# Mutating a nanobody against a glyoxalase

The patch of glyoxalase that our nanobody covered was a stretch of β-strands and the loops around them. It offered aromatic and methionine side chains, exposed backbone and several acidic groups. All structures and binding outcomes here came from computation, not experiment.

The target: MDIKLELVAVPVTDVDRAKAFYERVGFHADHDVTVSEEIRFVQLTPPGSACSIALGKGLTRMAPGSLDNMQVVVEDIEEAHADLRARGIEVTEIMDMPWGSFVYFSDPDGNGWAVQQTKPRTAR

The starting nanobody: QVQLVESGGGLVQAEGSLRLSCLVSGDTSYAYSMGWYRQAPGKQREFVARIYYDGLKNYADSVRGRFTISKDNSKKTLYLQMGSLQPEDTAVYYCRLDSLGTYWGQGTQVTVSS

The two are predicted to dock like this:
């Protein structure tokens, strides 16, 4: 059986604010549909990812800002760090760990993200 | 083996101030953030504030401008300075540390009377 993670709900208080934030990070908004006054669904996909995130009303029982340590991988953490900063995203400095290099950021509701390079950084 | 112990909670009048402390013990070699969360009666636990290892801070909108997160590495202590407190800030406040795993304190009660 081949199983792929397809979609992860990210709990937010303000869907438009969160959508704008994730678009600024570089995610592409594939869908933005208002189903009813109580339900809205916004799907965003990171560049090169098969998995997407969903924002919206009525999608999840998780408290806004309660999702943490959502993780994406990149080929070059230094390029990613510089690109995120150029986009106006508040990101940490690069942290080196035995299993990779990381930068961290949070969305406006406090949902936490990590960007990881799994290959060792080139010495500078 | 990380342990977190909160203190500084109590009863305070509306518009008052409190400072919460969280004493950290154990191995924090890979800790990347610490934060405060709260849970009011009948509600889910919610994010309040976070400080990353390099000093980057993040706040929930409901507390931005009123609360300040900080840390003192020499004392291994995380702080939450709470100002302009309102009855809706009444909750149990939990310290959290994120590392190889997630660690929680036992919580400290903050009660804001009108």

Numbering runs sequentially along each chain, with no antibody scheme. At the start, the binder's CDR2 lay across target residues from Glu90 to Ser106, CDR1 and CDR3 flanked the target's Trp99, and CDR3 also reached its Asp68. Mutations are always in the binder, and each mutant was built on the best design so far.

Mutant 1. We began with L56T in CDR2, where the leucine rested against the target's Glu90, Val91 and Thr92. The mutant's predicted grip on the target was looser than before, so we kept the starting design. Threonine touched only Glu90, and was probably too short to cover the same stretch.

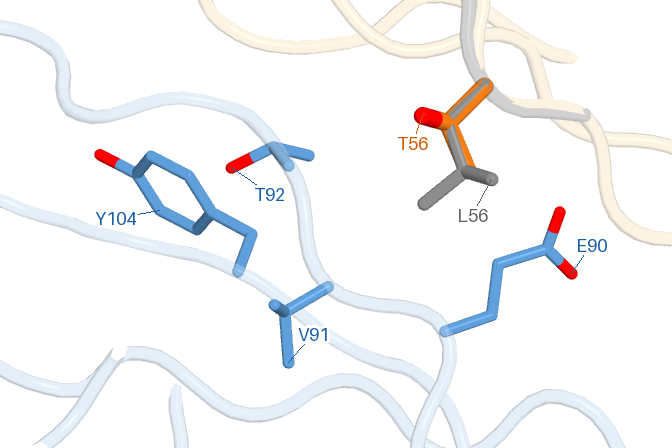
L56T beside the target's Glu90, Val91 and Thr92, with the old side chain in gray, the new one in orange and target residues in blue. Only one of the repeated predictions is pictured each time, with dashes for its possible hydrogen bonds; the text counts only contacts that most of the models share.

Mutant 2. Next came S29L, A31V and D54L. In CDR1, Ser29 had no steady partner and Ala31 just grazed the target's Met95. In CDR2, Asp54 lay against the target's Thr92 and hydrogen-bonded to the backbone of Glu93, close to that residue's negative charge. Together these mutations sharply lowered predicted affinity and were dropped. The complex could not be modelled reliably, so losing the backbone bond was only one possible cause.

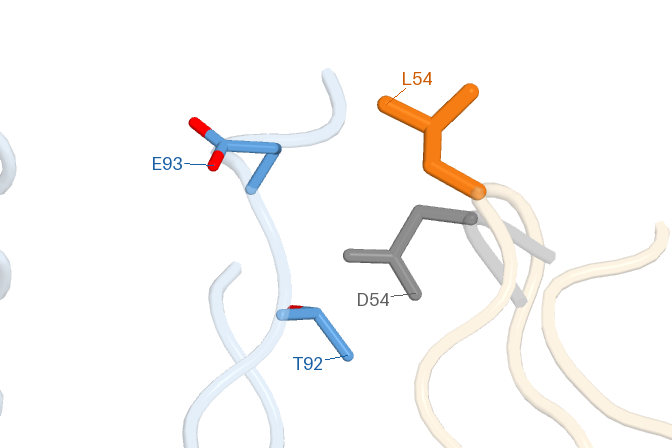
D54L with the target's Thr92 and Glu93.

Mutant 3. R96K and D98N both faced the target's Asp68 from CDR3. Arg96 leaned on it and formed a salt bridge, while Asp98 put a second negative charge nearby. With this pair, affinity was expected to rise, and the mutant became the best design so far. Lys96 kept the salt bridge, and Asn98 hydrogen-bonded to Asp68. Trading repulsion for a hydrogen bond was a plausible reason, though neither mutation was tested alone.

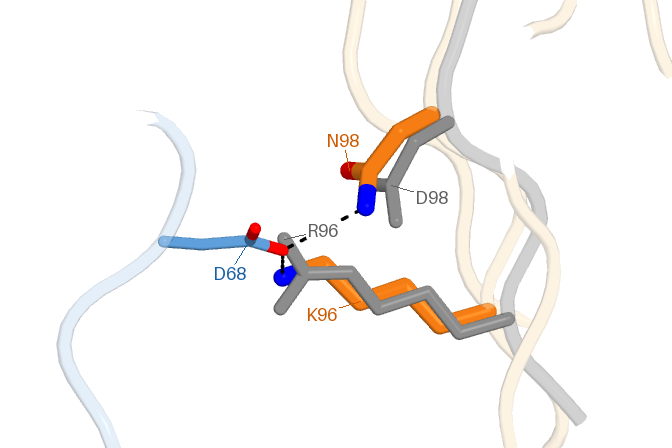
R96K and D98N around the target's Asp68.

Mutant 4. Y53G removed a CDR2 side chain. The tyrosine contacted the target's Thr92, Met95 and Tyr104, with hydrogen bonds to Thr92 and to the backbone of Glu93 and Met95. The modelled hold on the target loosened, and Tyr53 stayed. Glycine barely reached Met95, presumably leaving the ring's space unfilled.

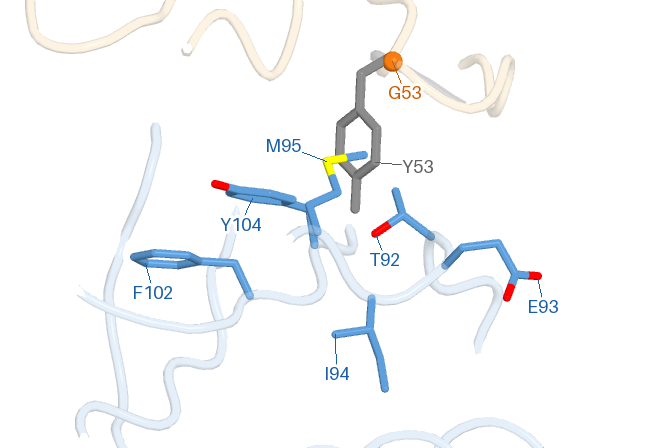
Y53G among the target's Thr92, Glu93, Met95 and Tyr104.

Mutant 5. Here we had Y30V and L56N. Tyr30, in CDR1, sat against the target's Pro98 and Trp99, and Leu56 covered Glu90 through Thr92. Against the best design so far, the pair cut predicted affinity steeply, and neither was kept. Val30 touched Met97 and Trp99 but missed Pro98, Asn56 only brushed the leucine's partners, and the binder's Tyr53 lost its hydrogen bond to Thr92. Poorer nonpolar contact at both sites could have contributed.

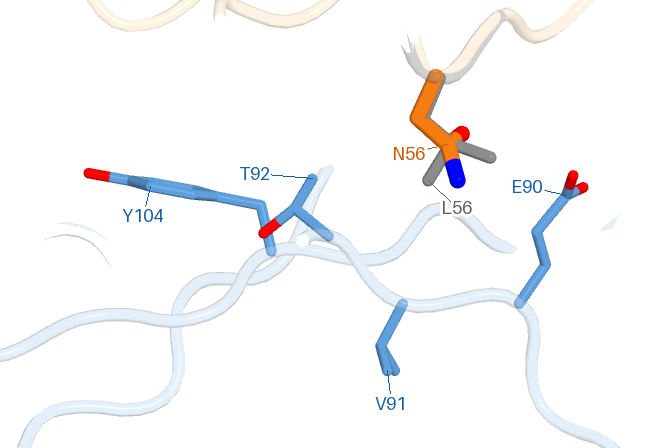
L56N next to the target's Glu90, Val91 and Thr92.

Mutant 6. D54N and N58G both lay in CDR2. Asp54 bonded to the target's Glu93 backbone, and Asn58 touched and hydrogen-bonded to its Ser106. A binder carrying both was expected to lose much of its affinity, so we set it aside. No dependable binding arrangement emerged, leaving no contacts to explain the loss.

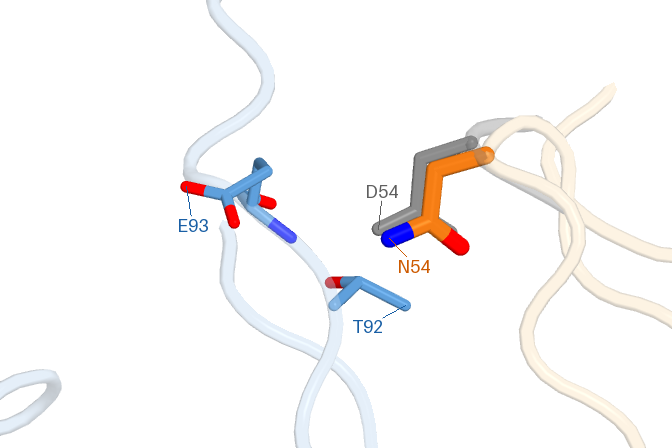
D54N with the target's Thr92 and Glu93.

Mutant 7. This one combined Y53F, K57A and N58R. Tyr53 had its ring contacts and hydrogen bonds, Lys57 had no lasting contact, and Asn58 bonded to the target's Ser106. The predicted grip was tighter, and all three were carried forward. Phe53 lost the hydrogen bonds but still sat against the target's Thr92, Met95 and Tyr104. Ala57 stayed out of the interface, and Arg58 touched Ser106 and formed a salt bridge with Glu90. We could not assign the credit, but the tyrosine's hydroxyl appeared dispensable.

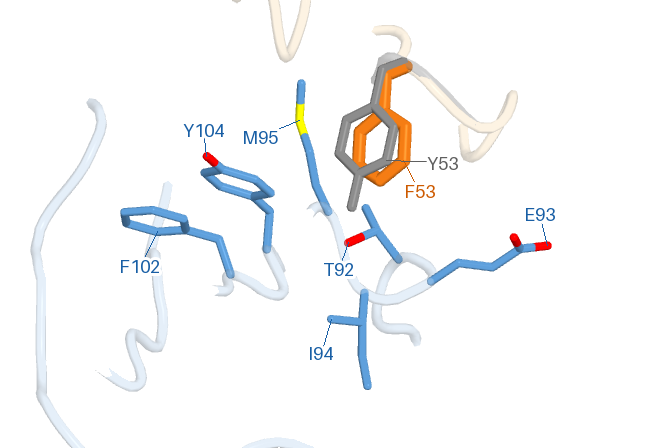
Y53F among the target's Thr92, Glu93, Met95 and Tyr104.

Mutant 8. D54N came with K96R and N98D, which restored the original CDR3. Asp54 held the target's Glu93 backbone, while Lys96 and Asn98 both engaged Asp68. This set greatly lowered computed affinity and was discarded. Asn54 hydrogen-bonded to Glu93 in place of the backbone bond, and Arg96 bridged to Asp68, but Asp98 had no stable partner. Elsewhere, the binder's Gln44 left the target's Ala63, Leu56 left Thr92, and Asp61 came near the like charge of Asp109. The result fitted a preference for asparagine at 98, though the other mutations clouded that inference.

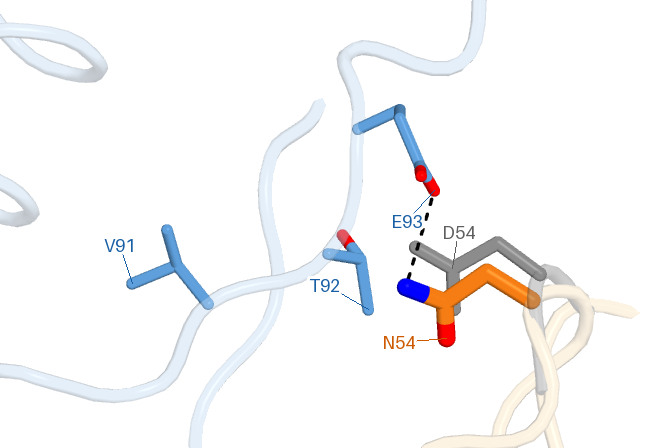
D54N beside the target's Val91, Thr92 and Glu93.

Mutant 9. R58V replaced the arginine that touched the target's Ser106 and paired with Glu90. With valine there, affinity was predicted to rise, giving us a new best design so far. Val58 kept only the Ser106 contact, so the contacts did not explain the gain. Perhaps an exposed salt bridge was worth little, and a compact, β-branched residue suited this spot better than a long, flexible one.

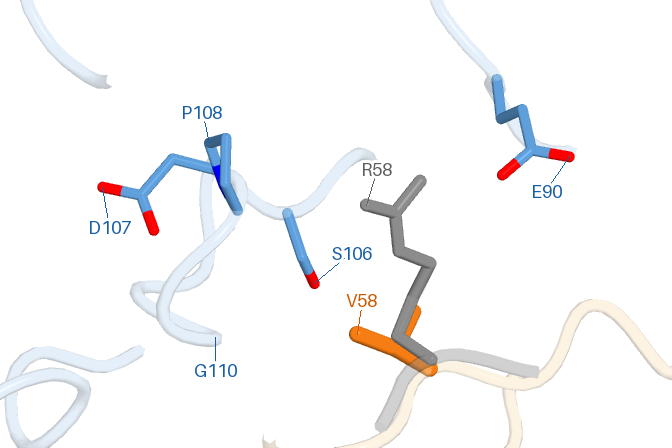
R58V with the target's Glu90, Ser106 and Pro108.

Mutant 10. We then tried Y52W and D54T. Tyr52 lay against the target's Thr92 and Tyr104 and hydrogen-bonded to Ser106 and the Phe105 backbone, while Asp54 bonded to the Glu93 backbone. The modelled grip was far looser, and both were rejected. Trp52 touched Thr92, Tyr104 and Phe105, and Thr54 touched Thr92, but all three hydrogen bonds were gone. A larger ring apparently could not make up for them.

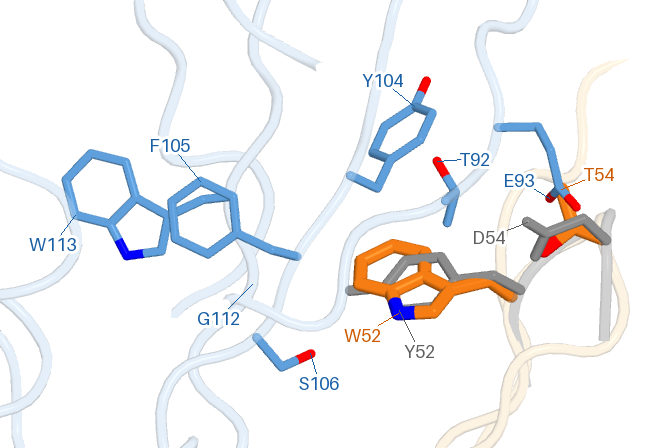
Y52W and D54T with the target's Thr92, Glu93, Tyr104, Phe105 and Ser106.

Mutant 11. Y30S, Y52E and F53L changed three aromatic residues. Tyr30 met the target's Pro98 and Trp99, Tyr52 bonded to Phe105 and Ser106, and Phe53 contacted Thr92, Glu93, Met95 and Tyr104. Relative to the best design so far, predicted affinity fell drastically, and we moved on without them. The mutant had no trustworthy placement on the target. Losing so much ring surface was a likely cause, but we could not single out a position.

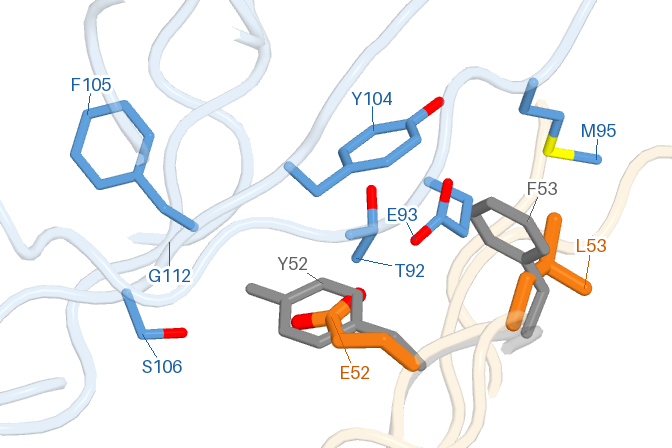
Y52E and F53L, overlaid on the earlier design's pose, near the target's Thr92, Met95, Tyr104 and Ser106.

Mutant 12. F53I exchanged the ring lying against the target's Thr92, Glu93, Met95 and Tyr104 for a branched chain. Affinity was expected to fall a long way, so Phe53 remained. Isoleucine reached only Met95, and the binder's Tyr32 lost contacts it had by then made with the target's Asn69 and Met97. Being hydrophobic seemed insufficient here, where a flat ring could span several partners.

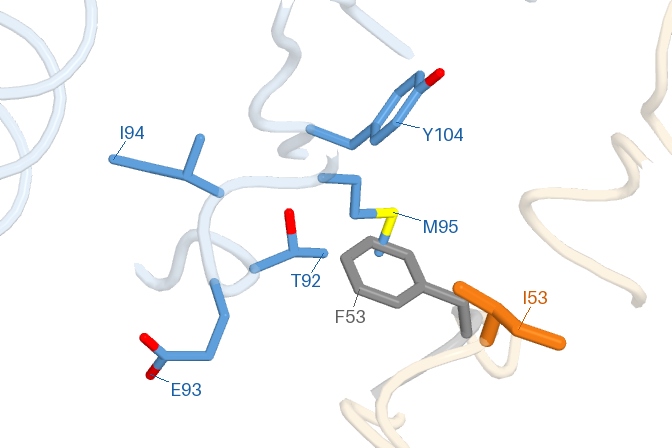
F53I among the target's Thr92, Glu93, Met95 and Tyr104.

Mutant 13. Y32F and R50T came next. Tyr32, in CDR1, hydrogen-bonded to the target's Asn69 and touched Met97 and Tyr104. Arg50, in CDR2, now formed a salt bridge with Asp68, besides bonding to Ser106 and the Gly110 backbone. The predicted hold was much weaker, and neither mutation was adopted. Phe32 touched Asn69 and Tyr104 without the hydrogen bond, and Thr50 made no steady contact. The arginine's network looked like the larger loss, though we could not separate the two.

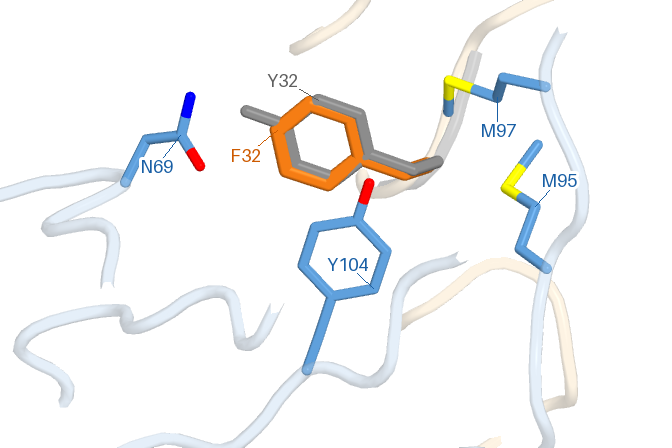
Y32F with the target's Asn69, Met97 and Tyr104.

Mutant 14. Y32N and F53S put small polar residues in place of two rings that shared the target's Tyr104, with Tyr32 also reaching Asn69 and Met97, and Phe53 reaching Thr92, Glu93 and Met95. The pair lowered computed affinity by a wide margin and was dropped. Asn32 retained only Tyr104, and Ser53 hardly met Met95. Much of this nonpolar patch was probably left uncovered.

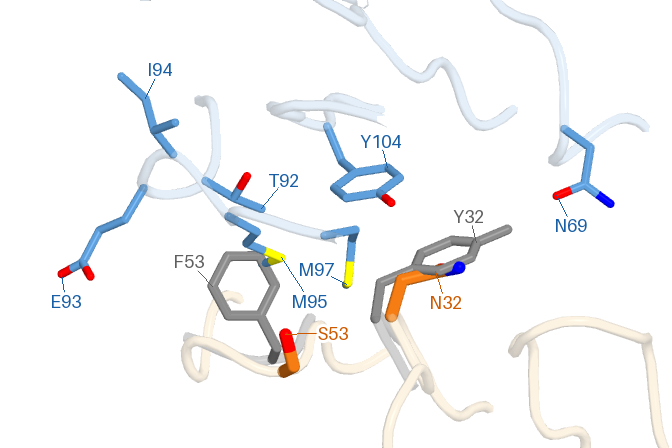
Y32N and F53S with the target's Asn69, Thr92, Met95, Met97 and Tyr104.

Mutant 15. R50I and D54N altered the arginine linking the target's Asp68, Ser106 and Gly110, and the aspartate bonded to its Glu93 backbone. With both in place, affinity was predicted to drop heavily, so neither was retained. Ile50, like threonine before it, found no lasting partner, while Asn54 touched Thr92 and hydrogen-bonded to Glu93. Position 50 seemed to need arginine's reach and charge, although D54N may have shared the blame.

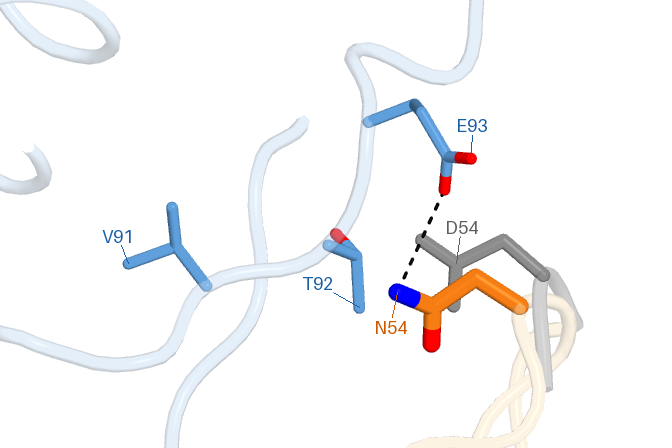
D54N next to the target's Val91, Thr92 and Glu93.

Mutant 16. Y32V changed the tyrosine that bonded to the target's Asn69 and rested on Met97 and Tyr104. The predicted grip was looser, and Tyr32 stayed. Valine kept only Tyr104, and the binder's Arg50 lost its salt bridge to Asp68. The tyrosine may therefore have helped to seat that arginine as well as making its own contacts.

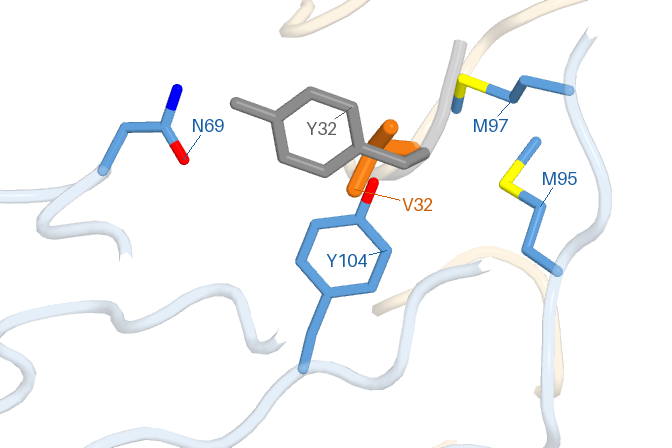
Y32V with the target's Asn69, Met97 and Tyr104.

The best design overall was mutant 9, which differed from the start by Y53F, K57A, N58V, R96K and D98N. Its interface was modelled with confidence, and it was predicted to bind far better than the starting nanobody.

The final sequence: QVQLVESGGGLVQAEGSLRLSCLVSGDTSYAYSMGWYRQAPGKQREFVARIYFDGLAVYADSVRGRFTISKDNSKKTLYLQMGSLQPEDTAVYYCKLNSLGTYWGQGTQVTVSS

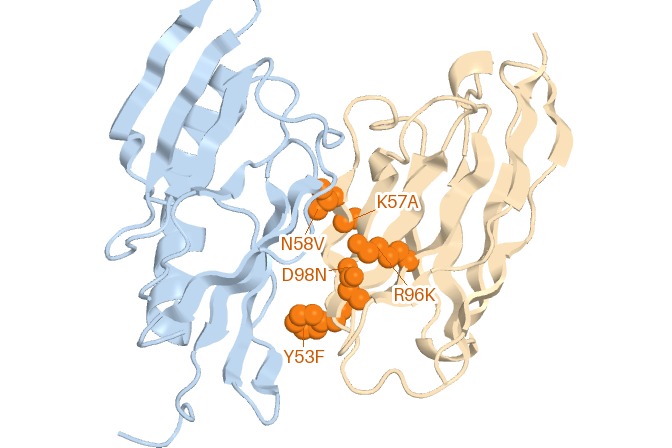
The whole final complex, with the target in pale blue, the binder in pale orange and the side chains that differ from the start as orange spheres.

So what did this target want from a binder? The predictions favored aromatic rings around its Tyr104: phenylalanine at binder position 53, and tyrosines at 32 and 52, where they could also hydrogen-bond. They favored leucine at 56, along the target's Glu90 to Thr92, and valine over arginine at 58. Around the target's Asp68, they favored Arg50, Lys96 and a neutral Asn98. Tyr30, Arg50, Tyr52 and Asp54 looked worth keeping, though each was only ever changed alongside other residues.

The predictions argued against replacing the rings with small or aliphatic side chains, shortening Leu56 or Arg50, and, more tentatively, putting an acid at 98. Charge alone was a poor guide: every mutant that removed Asp54 from beside the target's Glu93 was predicted to bind far worse, while giving up the salt bridge at 58 was predicted to help.